Designing an antibody against a Bacillus ComFB protein

A glutamine on one of the target's helices lies between the antibody's two chains, touched by loops from both. The target is a late competence development ComFB family protein from Bacillus, and the binder is an antibody Fv. Every structure and binding change here is a computational prediction, not an observation.

Target: MLVNAKEAVMEELFNQYIDQLNMSCLCSRCKEDVLALALNAVKPKYVTDKSKLAYIKAELVDKQKNTSMLVTLAEAARRVNENPHCEQHKKGRG

Starting design: VH: EVQLVESGGGLVQPGGSLRLSCAASGFTLSRYAMSWVRQAPGKGPEWVANIKPGGDRTHYVDSVKGRFTISRDNAKNSLYLQMNSLRAEDTAVYYCARENRYLTSFDYWGQGTLVTVSS VL: DIQMTQSPSSLSASVGDRVTVTCRASEFIILFLNWYQQKPGKAPKVLIYAADRLESGVPSRFSGSGSGTDFTLTISSLQPEDFATYYCQQTVKYPWTFGQGTKLEIK

The two are predicted to dock like this:
């Protein structure tokens, strides 16, 4: 019901530009650490109507051509690269 | 102080092989993406290959696929380019370059090693 | 492959001049555009990364601008050490590609 539209956008940017981030480790913990740092550094965009989510995500992706979310993501990746908190995956599938 | 020093260039006949080495110091090579970039006489640079951190994923320009192999040895802090089936058009100065971990630029380069492929 | 086209191929200028070099990408490359300076017998040296970010240690007379497909390198007051060849490079899609270069010569 309540979602932050920028979560999906930030994850899309991470996947699209993963090679440009040049991360030392691509495990799920390092990805989550990057996304958390990046999302905490931007103003959230909360919505309650999932039917509008795709429209809002498209608008945000188009505005990201102005690069601010991509730059924030790259800064987050750089910080994780400098001090990774990578741990073994928990046993089994989560 | 970051340094990159290439070696292994020389004169070779078409069809021959060479192995280029790049000794890195001042940083942990395994934490960075590394590239080979070549520059033919009188021409601009041409990216050849890279090796990414996190599982050593590799990429190549099409003209060298199947002939060149990029690799690294983390214990020796060294990058390599194995060049097989060399052709005249492979003649160039070959640079070892480090990819910046912030939006991918080549922030450090070696001075290059010359490869000449000639009969 | 993304083709990078620089203009002009060469230019002559005097010390103190303001010079501008352009770079056009054949596809949208967002901000993944770098500028390099190369002097004869030397490796290239990065000046600008991410379209408009100045590399540490590079003089502030160098600046970059542009986004998408059209990019510009500007030297606001040309110095004797700036006579070199300048290259743009994209890093959005493999293979990473460079422009053909702009040679800046003393008038």
């Amino acid at each position: 019901m309540l979602v932050n539209a920028k979560e999906a956008v930030m994850e899309e940017l991470f996947n699209q530009y993963i090679d440009q981030l040049n991360m030392s480790c691509l495990c799920s913990r390092c990805k989550e650490d990057v996304l958390a740092l990046a999302l905490n550094a931007v103003k959230p965009k909360y919505v309650t109507d999932k039917s509008k989510l795709a429209y809002i995500k498209a608008e945000l992706v188009d505005k990201q051509k102005n690069t601010s979310m991509l730059v924030t993501l790259a800064e987050a990746a750089r910080r994780v690269n400098e001090n990774p908190h990578c741990e073994q995956h928990k046993k089994g599938r989560g | 102080e970051v340094q990159l020093v290439e070696s292994g260039g020389g004169l070779v006949q078409p069809g021959g092989s060479l192995r280029l080495s790049c000794a890195a110091s001042g940083f942990t090579l395994s934490r960075y993406a590394m590239s080979w970039v070549r520059q033919a006489p009188g021409k601009g640079p041409e990216w050849v290959a890279n090796i990414k951190p996190g599982g050593d994923r590799t990429h190549y320009v099409d003209s060298v696929k199947g002939r060149f192999t990029i690799s690294r040895d983390n214990a020796k802090n060294s990058l390599y380019l194995q060049m097989n089936s060399l052709r005249a058009e492979d003649t160039a100065v070959y640079y070892c370059a480090r990819e910046n971990r912030y939006l991918t630029s080549f922030d450090y380069w070696g001075q290059g090693t010359l490869v000449t492929v000639s009969s | 492959d993304i083709q990078m086209t620089q203009s002009p191929s060469s230019l002559s200028a005097s010390v103190g001049d303001r010079v501008t070099v352009t770079c056009r990408a054949s596809e949208f490359i967002i901000l993944f555009l770098n500028w390099y300076q190369q002097k004869p017998g030397k490796a290239p040296k990065v000046l600008i990364y991410a379209a408009d970010r100045l590399e540490s240690g590079v003089p502030s007379r160098f600046s970059g601008s542009g986004s998408g497909t059209d990019f510009t390198l500007t030297i606001s007051s040309l110095q004797p050490e700036d006579f070199a060849t300048y290259y743009c490079q994209q890093t959005v899609k493999y293979p990473w590609t460079f422009g053909q270069g702009t040679k800046l010569e003393i008038k």

That glutamine is Gln20. Binder residues carry VH or VL, numbered sequentially along each chain; unmarked residues are the target's. Each round edits the best design so far, the reference.

We begin with VH Gly55→Asp, VH Arg101→Gln, VH Tyr102→Phe and VL Ile30→Asn. The glycine has no steady contact, the arginine touches Asn22 and Asn81, the tyrosine Ala74, Glu75 and Arg78, and the isoleucine Tyr17. Does this variant outperform the reference? In the prediction it does, and all four edits stay. VH Asp55 reaches Leu26, VH Gln101 retains Asn81, VH Phe102 keeps its predecessor's partners, and VL Asn30 hydrogen-bonds to Tyr17. New salt bridges to Asp19 and Glu75 may also help.

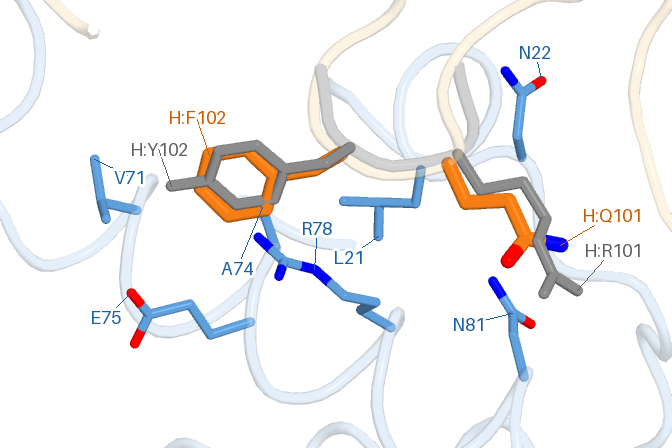
VH Tyr102→Phe and VH Arg101→Gln near Asn22, Ala74, Glu75, Arg78 and Asn81, with old side chains gray, new ones orange and target residues blue. Dashes in these pictures mark polar contacts in a single prediction; a bond that most other predictions lack is treated as absent in the text.

VH Asn100 bonds through its backbone to Asn22, VH Thr104 rests on Gln20, and VL Leu31 on Leu70. How do VH Asn100→Ser, VH Thr104→Ala and VL Leu31→Ile alter the interaction? It is predicted to strengthen, so these are kept. The Asn22 bond survives, VL Ile31 adds Thr67, and VH Leu103 and VH Ala104 both form backbone hydrogen bonds with Gln20. Smaller side chains may let the loop settle closer.

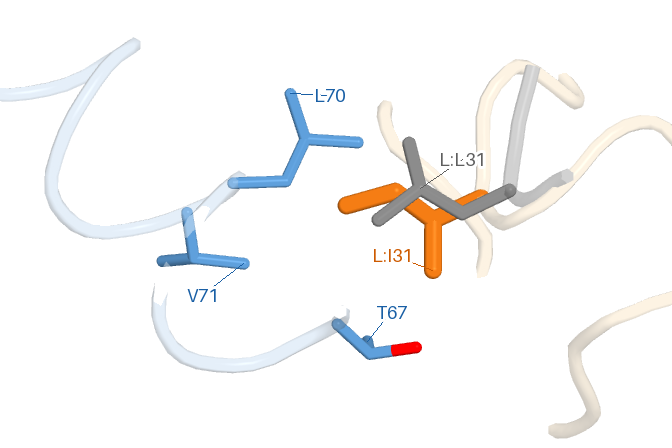
VL Leu31→Ile beside Thr67, Leu70 and Val71.

Should we expect VH Phe102→Asp and VH Ala104→Leu, at the ring covering Ala74, Glu75 and Arg78 and the alanine bonded to Gln20, to change binding? Yes, for the worse, the model says. VH Leu104 adds packing, but VH Asp102 only grazes the helix and VH Leu103 loses its backbone bond. A short acid near Glu75 probably replaces a ring poorly.

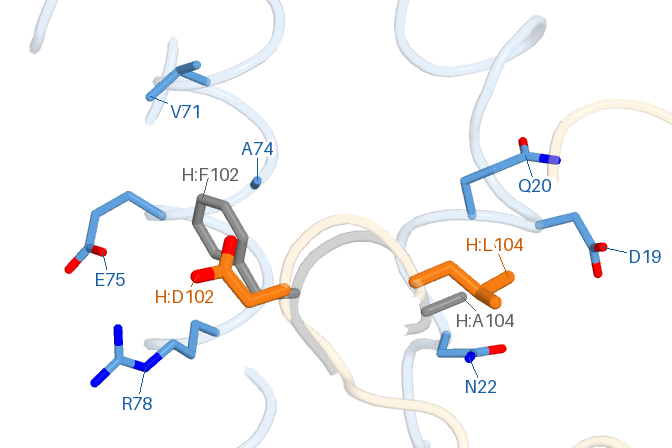
VH Phe102→Asp and VH Ala104→Leu with Gln20, Asn22, Ala74, Glu75 and Arg78.

VH Arg57 forms a salt bridge with Asp19, while VL Phe32 lies against Tyr17, Gln20 and Leu70. Do VH Arg57→Tyr and VL Phe32→Asp beat the reference? No, predicted binding is far worse. The model cannot place this variant reliably, so we can only suspect the lost charge pair or an acid in a greasy patch.

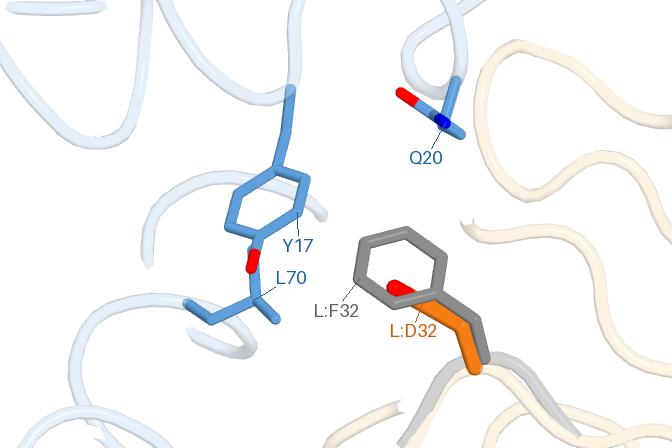
VL Phe32→Asp, overlaid on the earlier pose, with Tyr17, Gln20 and Leu70.

What do VH Leu103→Arg and VL Phe32→Leu do, given that the old leucine bonds to Gln20 and touches Ala74, and the ring meets Tyr17, Gln20 and Leu70? They greatly diminish the computed interaction. VL Leu32 keeps all three partners, whereas VH Arg103 hardly reaches Gln20 and leaves Ala74. The arginine is the likelier cause, bringing charge to a nonpolar spot.

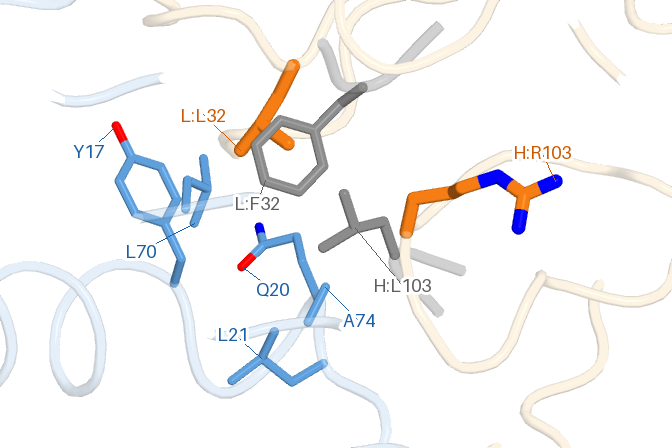
VL Phe32→Leu and VH Leu103→Arg among Tyr17, Gln20, Leu70 and Ala74.

Will binding stay intact with VH Ala104→Asn and VL Phe32→Ser, both at Gln20, plus VL Tyr49→Asp, at a framework residue brushing Arg78? It is predicted to fall sharply. VH Asn104 bonds to Asn22 but loses the Gln20 backbone bond, VL Ser32 scarcely touches Leu70, and VL Asp49 finds no steady partner. VH Glu99 also releases Asn22. Lost packing and disturbed hydrogen bonds plausibly combine.

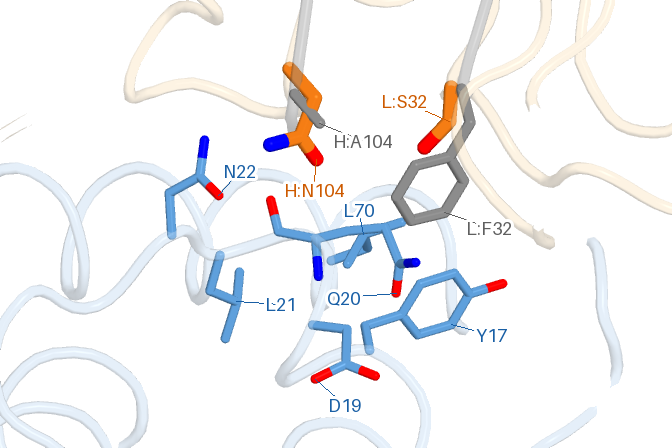
VH Ala104→Asn and VL Phe32→Ser around Tyr17, Gln20, Asn22 and Leu70.

VH Pro53 sits on Asn22 and Ser24, VL Phe28 on Lys63, and VL Ile31 on Thr67 and Leu70. Are VH Pro53→Asn, VL Phe28→Tyr and VL Ile31→Leu an improvement? No, they underperform in the model. The VL replacements keep their partners and VH Asn53 bonds to the backbone of Asn22 and Met23, but VH Lys52 loses its salt bridge and VL Tyr94 its hydrogen bond to Asp19. Perhaps the proline's rigidity helps position its neighbour.

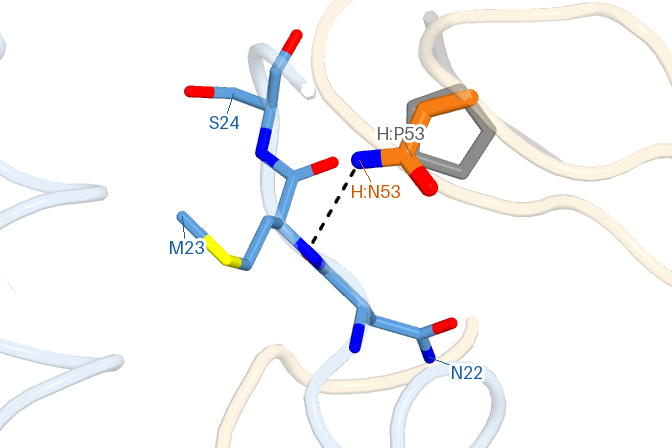
VH Pro53→Asn beside Asn22, Met23 and Ser24.

How do VH Arg31→Lys, VH Glu99→Leu and VH Leu103→Ser affect the interaction, when the originals engage Asn81 and Glu87, Asn22, and Gln20 and Ala74, respectively? Predicted binding drops steeply. No trustworthy pose emerges, though losing a polar partner for Asn22 and nonpolar cover for Ala74 could both matter.

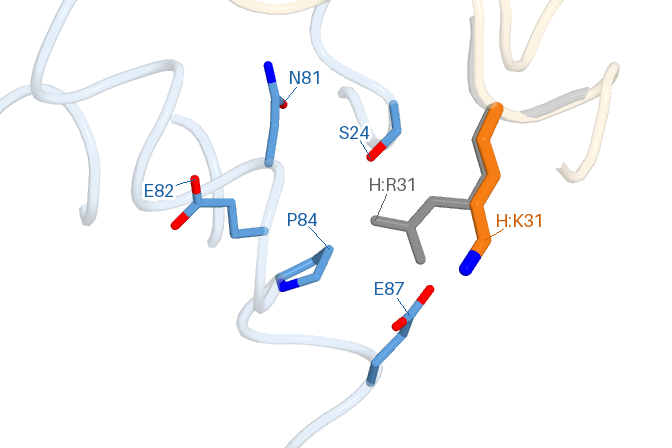
VH Arg31→Lys, overlaid on the earlier pose, near Asn81 and Glu87.

Should VH Phe102→Tyr, over Ala74, Glu75 and Arg78, and VL Phe28→Met, against Lys63, leave binding intact? The model expects it to weaken. Both replacements keep the same partners, so the contacts do not explain the loss.

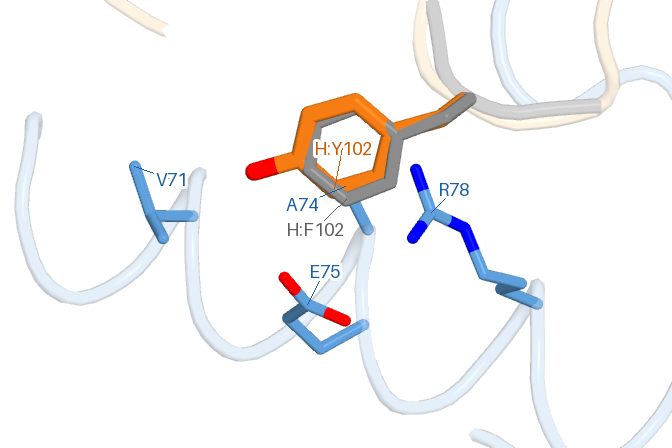
VH Phe102→Tyr with Ala74, Glu75 and Arg78.

VL Phe32 still meets Tyr17, Gln20 and Leu70, and VL Arg53 pairs with Glu75 while lying near Arg78. Do VL Phe32→Leu and VL Arg53→His outperform the reference? They are predicted to, and both carry forward. VL Leu32 holds Tyr17 and Gln20, while VL His53 packs against Val71. Relieving repulsion from Arg78 may outweigh the lost salt bridge. This also strengthens our earlier suspicion of VH Arg103.

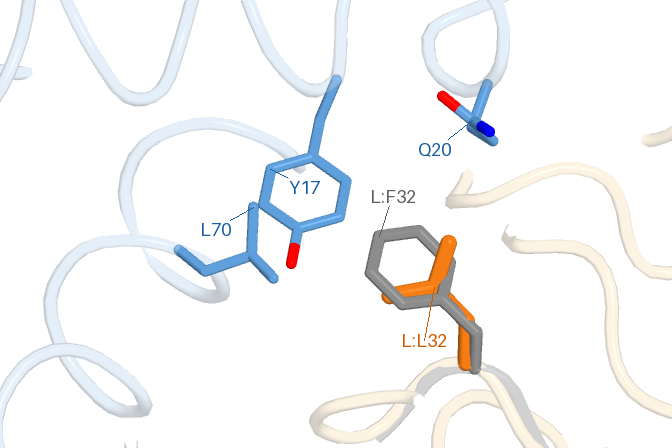
VL Phe32→Leu with Tyr17, Gln20 and Leu70.

What follows from VH Arg31→Thr and VL Ile31→Leu, where the arginine bonds to Asn81 and Glu87 and the isoleucine touches Thr67? The computed interaction is about unaltered, and the reference stands. VH Thr31 merely skims Ser24, while VL Leu31 adds Leu70. Either the arginine's bonds are worth little or the extra packing compensates.

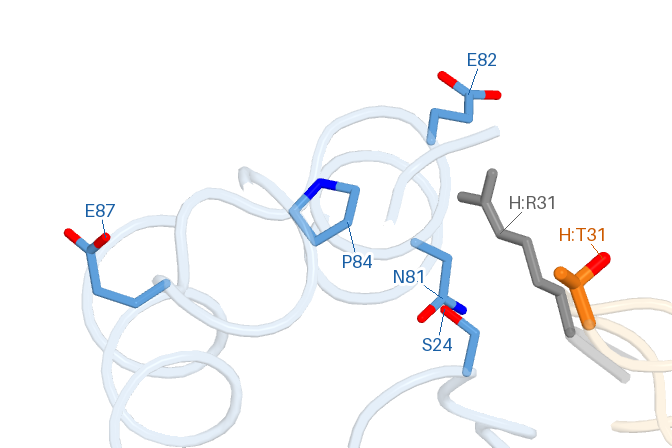
VH Arg31→Thr near Ser24, Asn81 and Glu87.

VH His59 grazes Asp19, VH Leu103 engages Gln20, Leu70 and Ala74, and VL Phe28 touches Lys63. Will VH His59→Val, VH Leu103→Met and VL Phe28→Leu change binding? Yes, much for the worse, by prediction. VH Met103 adds Val71 and VL Leu28 retains Lys63, but VH Val59 has no steady contact. The VH Lys52 salt bridge and VL Tyr94 hydrogen bond to Asp19 vanish again, which may be the cost.

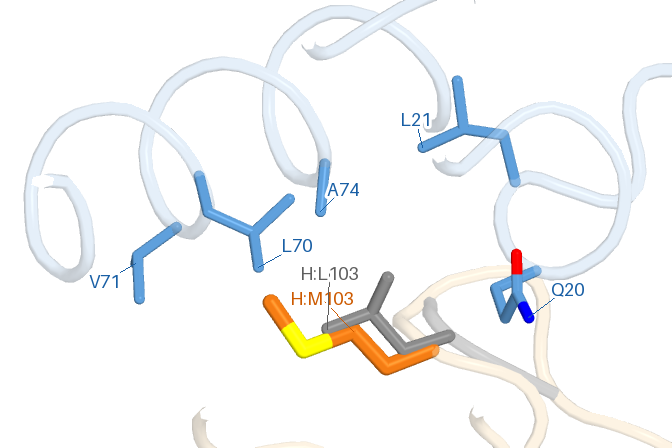
VH Leu103→Met among Gln20, Leu70, Val71 and Ala74.

Do VH Arg31→Tyr and VL Phe28→Trp, replacing the partners of Asn81 and Glu87 and of Lys63, surpass the reference? No, predicted performance is on par, and neither is kept. VH Tyr31 lies on Ser24 and Arg93, and VL Trp28 stays on Lys63. The Glu87 salt bridge again looks dispensable.

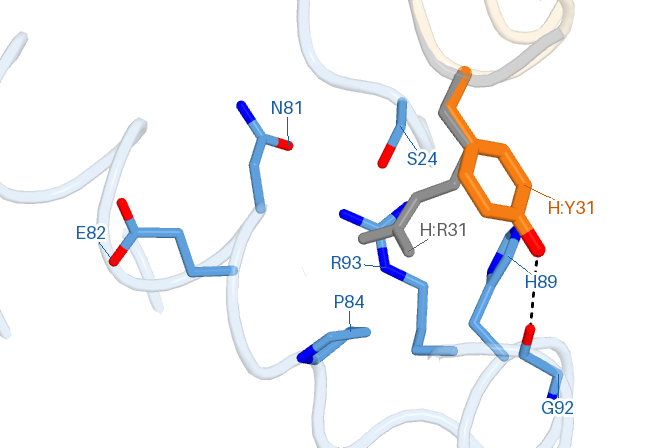
VH Arg31→Tyr near Ser24, Asn81 and Arg93.

VH Phe102 now covers Ala74 and Glu75, VL Phe28 touches Lys63, and VL Asn30 bonds to Tyr17 and Asn66 while contacting Leu70. How do VH Phe102→Trp, VL Phe28→His and VL Asn30→Gly alter the interaction? It is greatly diminished in the model. VH Trp102 adds Arg78 and VL His28 bonds to Lys63, but VL Gly30 gives up the asparagine's contacts and VH Leu103 loses its Gln20 bond. Those losses probably dominate.

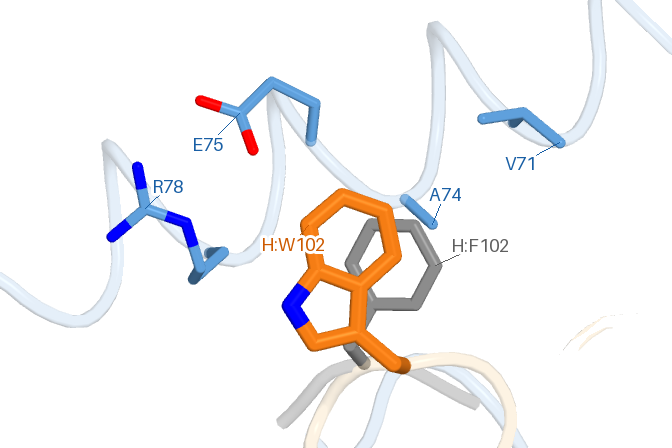
VH Phe102→Trp with Ala74, Glu75 and Arg78.

Should we expect VH Ala33→Tyr and VH Glu99→Asp, at residues that pack against and hydrogen-bond to Asn22 respectively, to preserve binding? No, the prediction is far worse. VH Tyr33 reaches Asp19 and Asn22, but VH Lys52 loses its hold on Asp19, and VH Asp99 scarcely meets Asn22. The ring may displace the lysine, and the shorter acid may fall short.

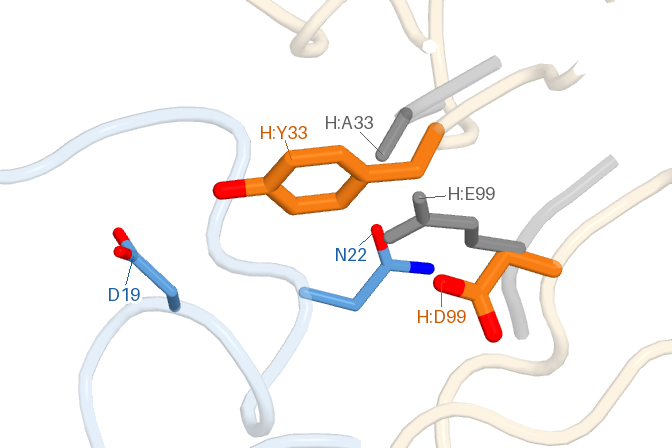
VH Ala33→Tyr and VH Glu99→Asp beside Asp19 and Asn22.

The best design is therefore the one that added VL Phe32→Leu and VL Arg53→His to the first two rounds' edits. It has a confidently modelled interface and is predicted to bind far better than the start.

Final design: VH: EVQLVESGGGLVQPGGSLRLSCAASGFTLSRYAMSWVRQAPGKGPEWVANIKPGDDRTHYVDSVKGRFTISRDNAKNSLYLQMNSLRAEDTAVYYCARESQFLASFDYWGQGTLVTVSS VL: DIQMTQSPSSLSASVGDRVTVTCRASEFINILLNWYQQKPGKAPKVLIYAADHLESGVPSRFSGSGSGTDFTLTISSLQPEDFATYYCQQTVKYPWTFGQGTKLEIK

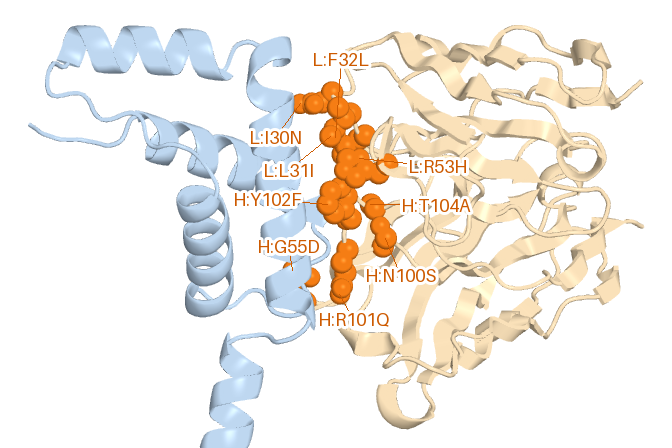
The final complex, target pale blue and binder pale orange, with side chains that differ from the start as orange spheres.

So what does this target want? Edits always came in groups, but the predictions favor a polar network around Asp19, Gln20 and Asn22. VH Lys52 and VH Arg57 supply positive charge for Asp19, helped by a hydrogen bond from VL Tyr94, and VH Glu99 is long enough to reach Asn22. Gln20 takes backbone bonds from VH Leu103, VH Ala104, VL Thr91 and VL Val92.

Around that network, they favor nonpolar packing from VH Phe102, VH Leu103 and VL Leu32, a hydrogen-bonding asparagine at VL 30, and histidine over arginine at VL 53. VH 31 appears tolerant. They disfavor charged or small polar residues at those packing positions, added bulk at VH 33 or VH 104, and new contacts gained at the expense of the hold on Asp19.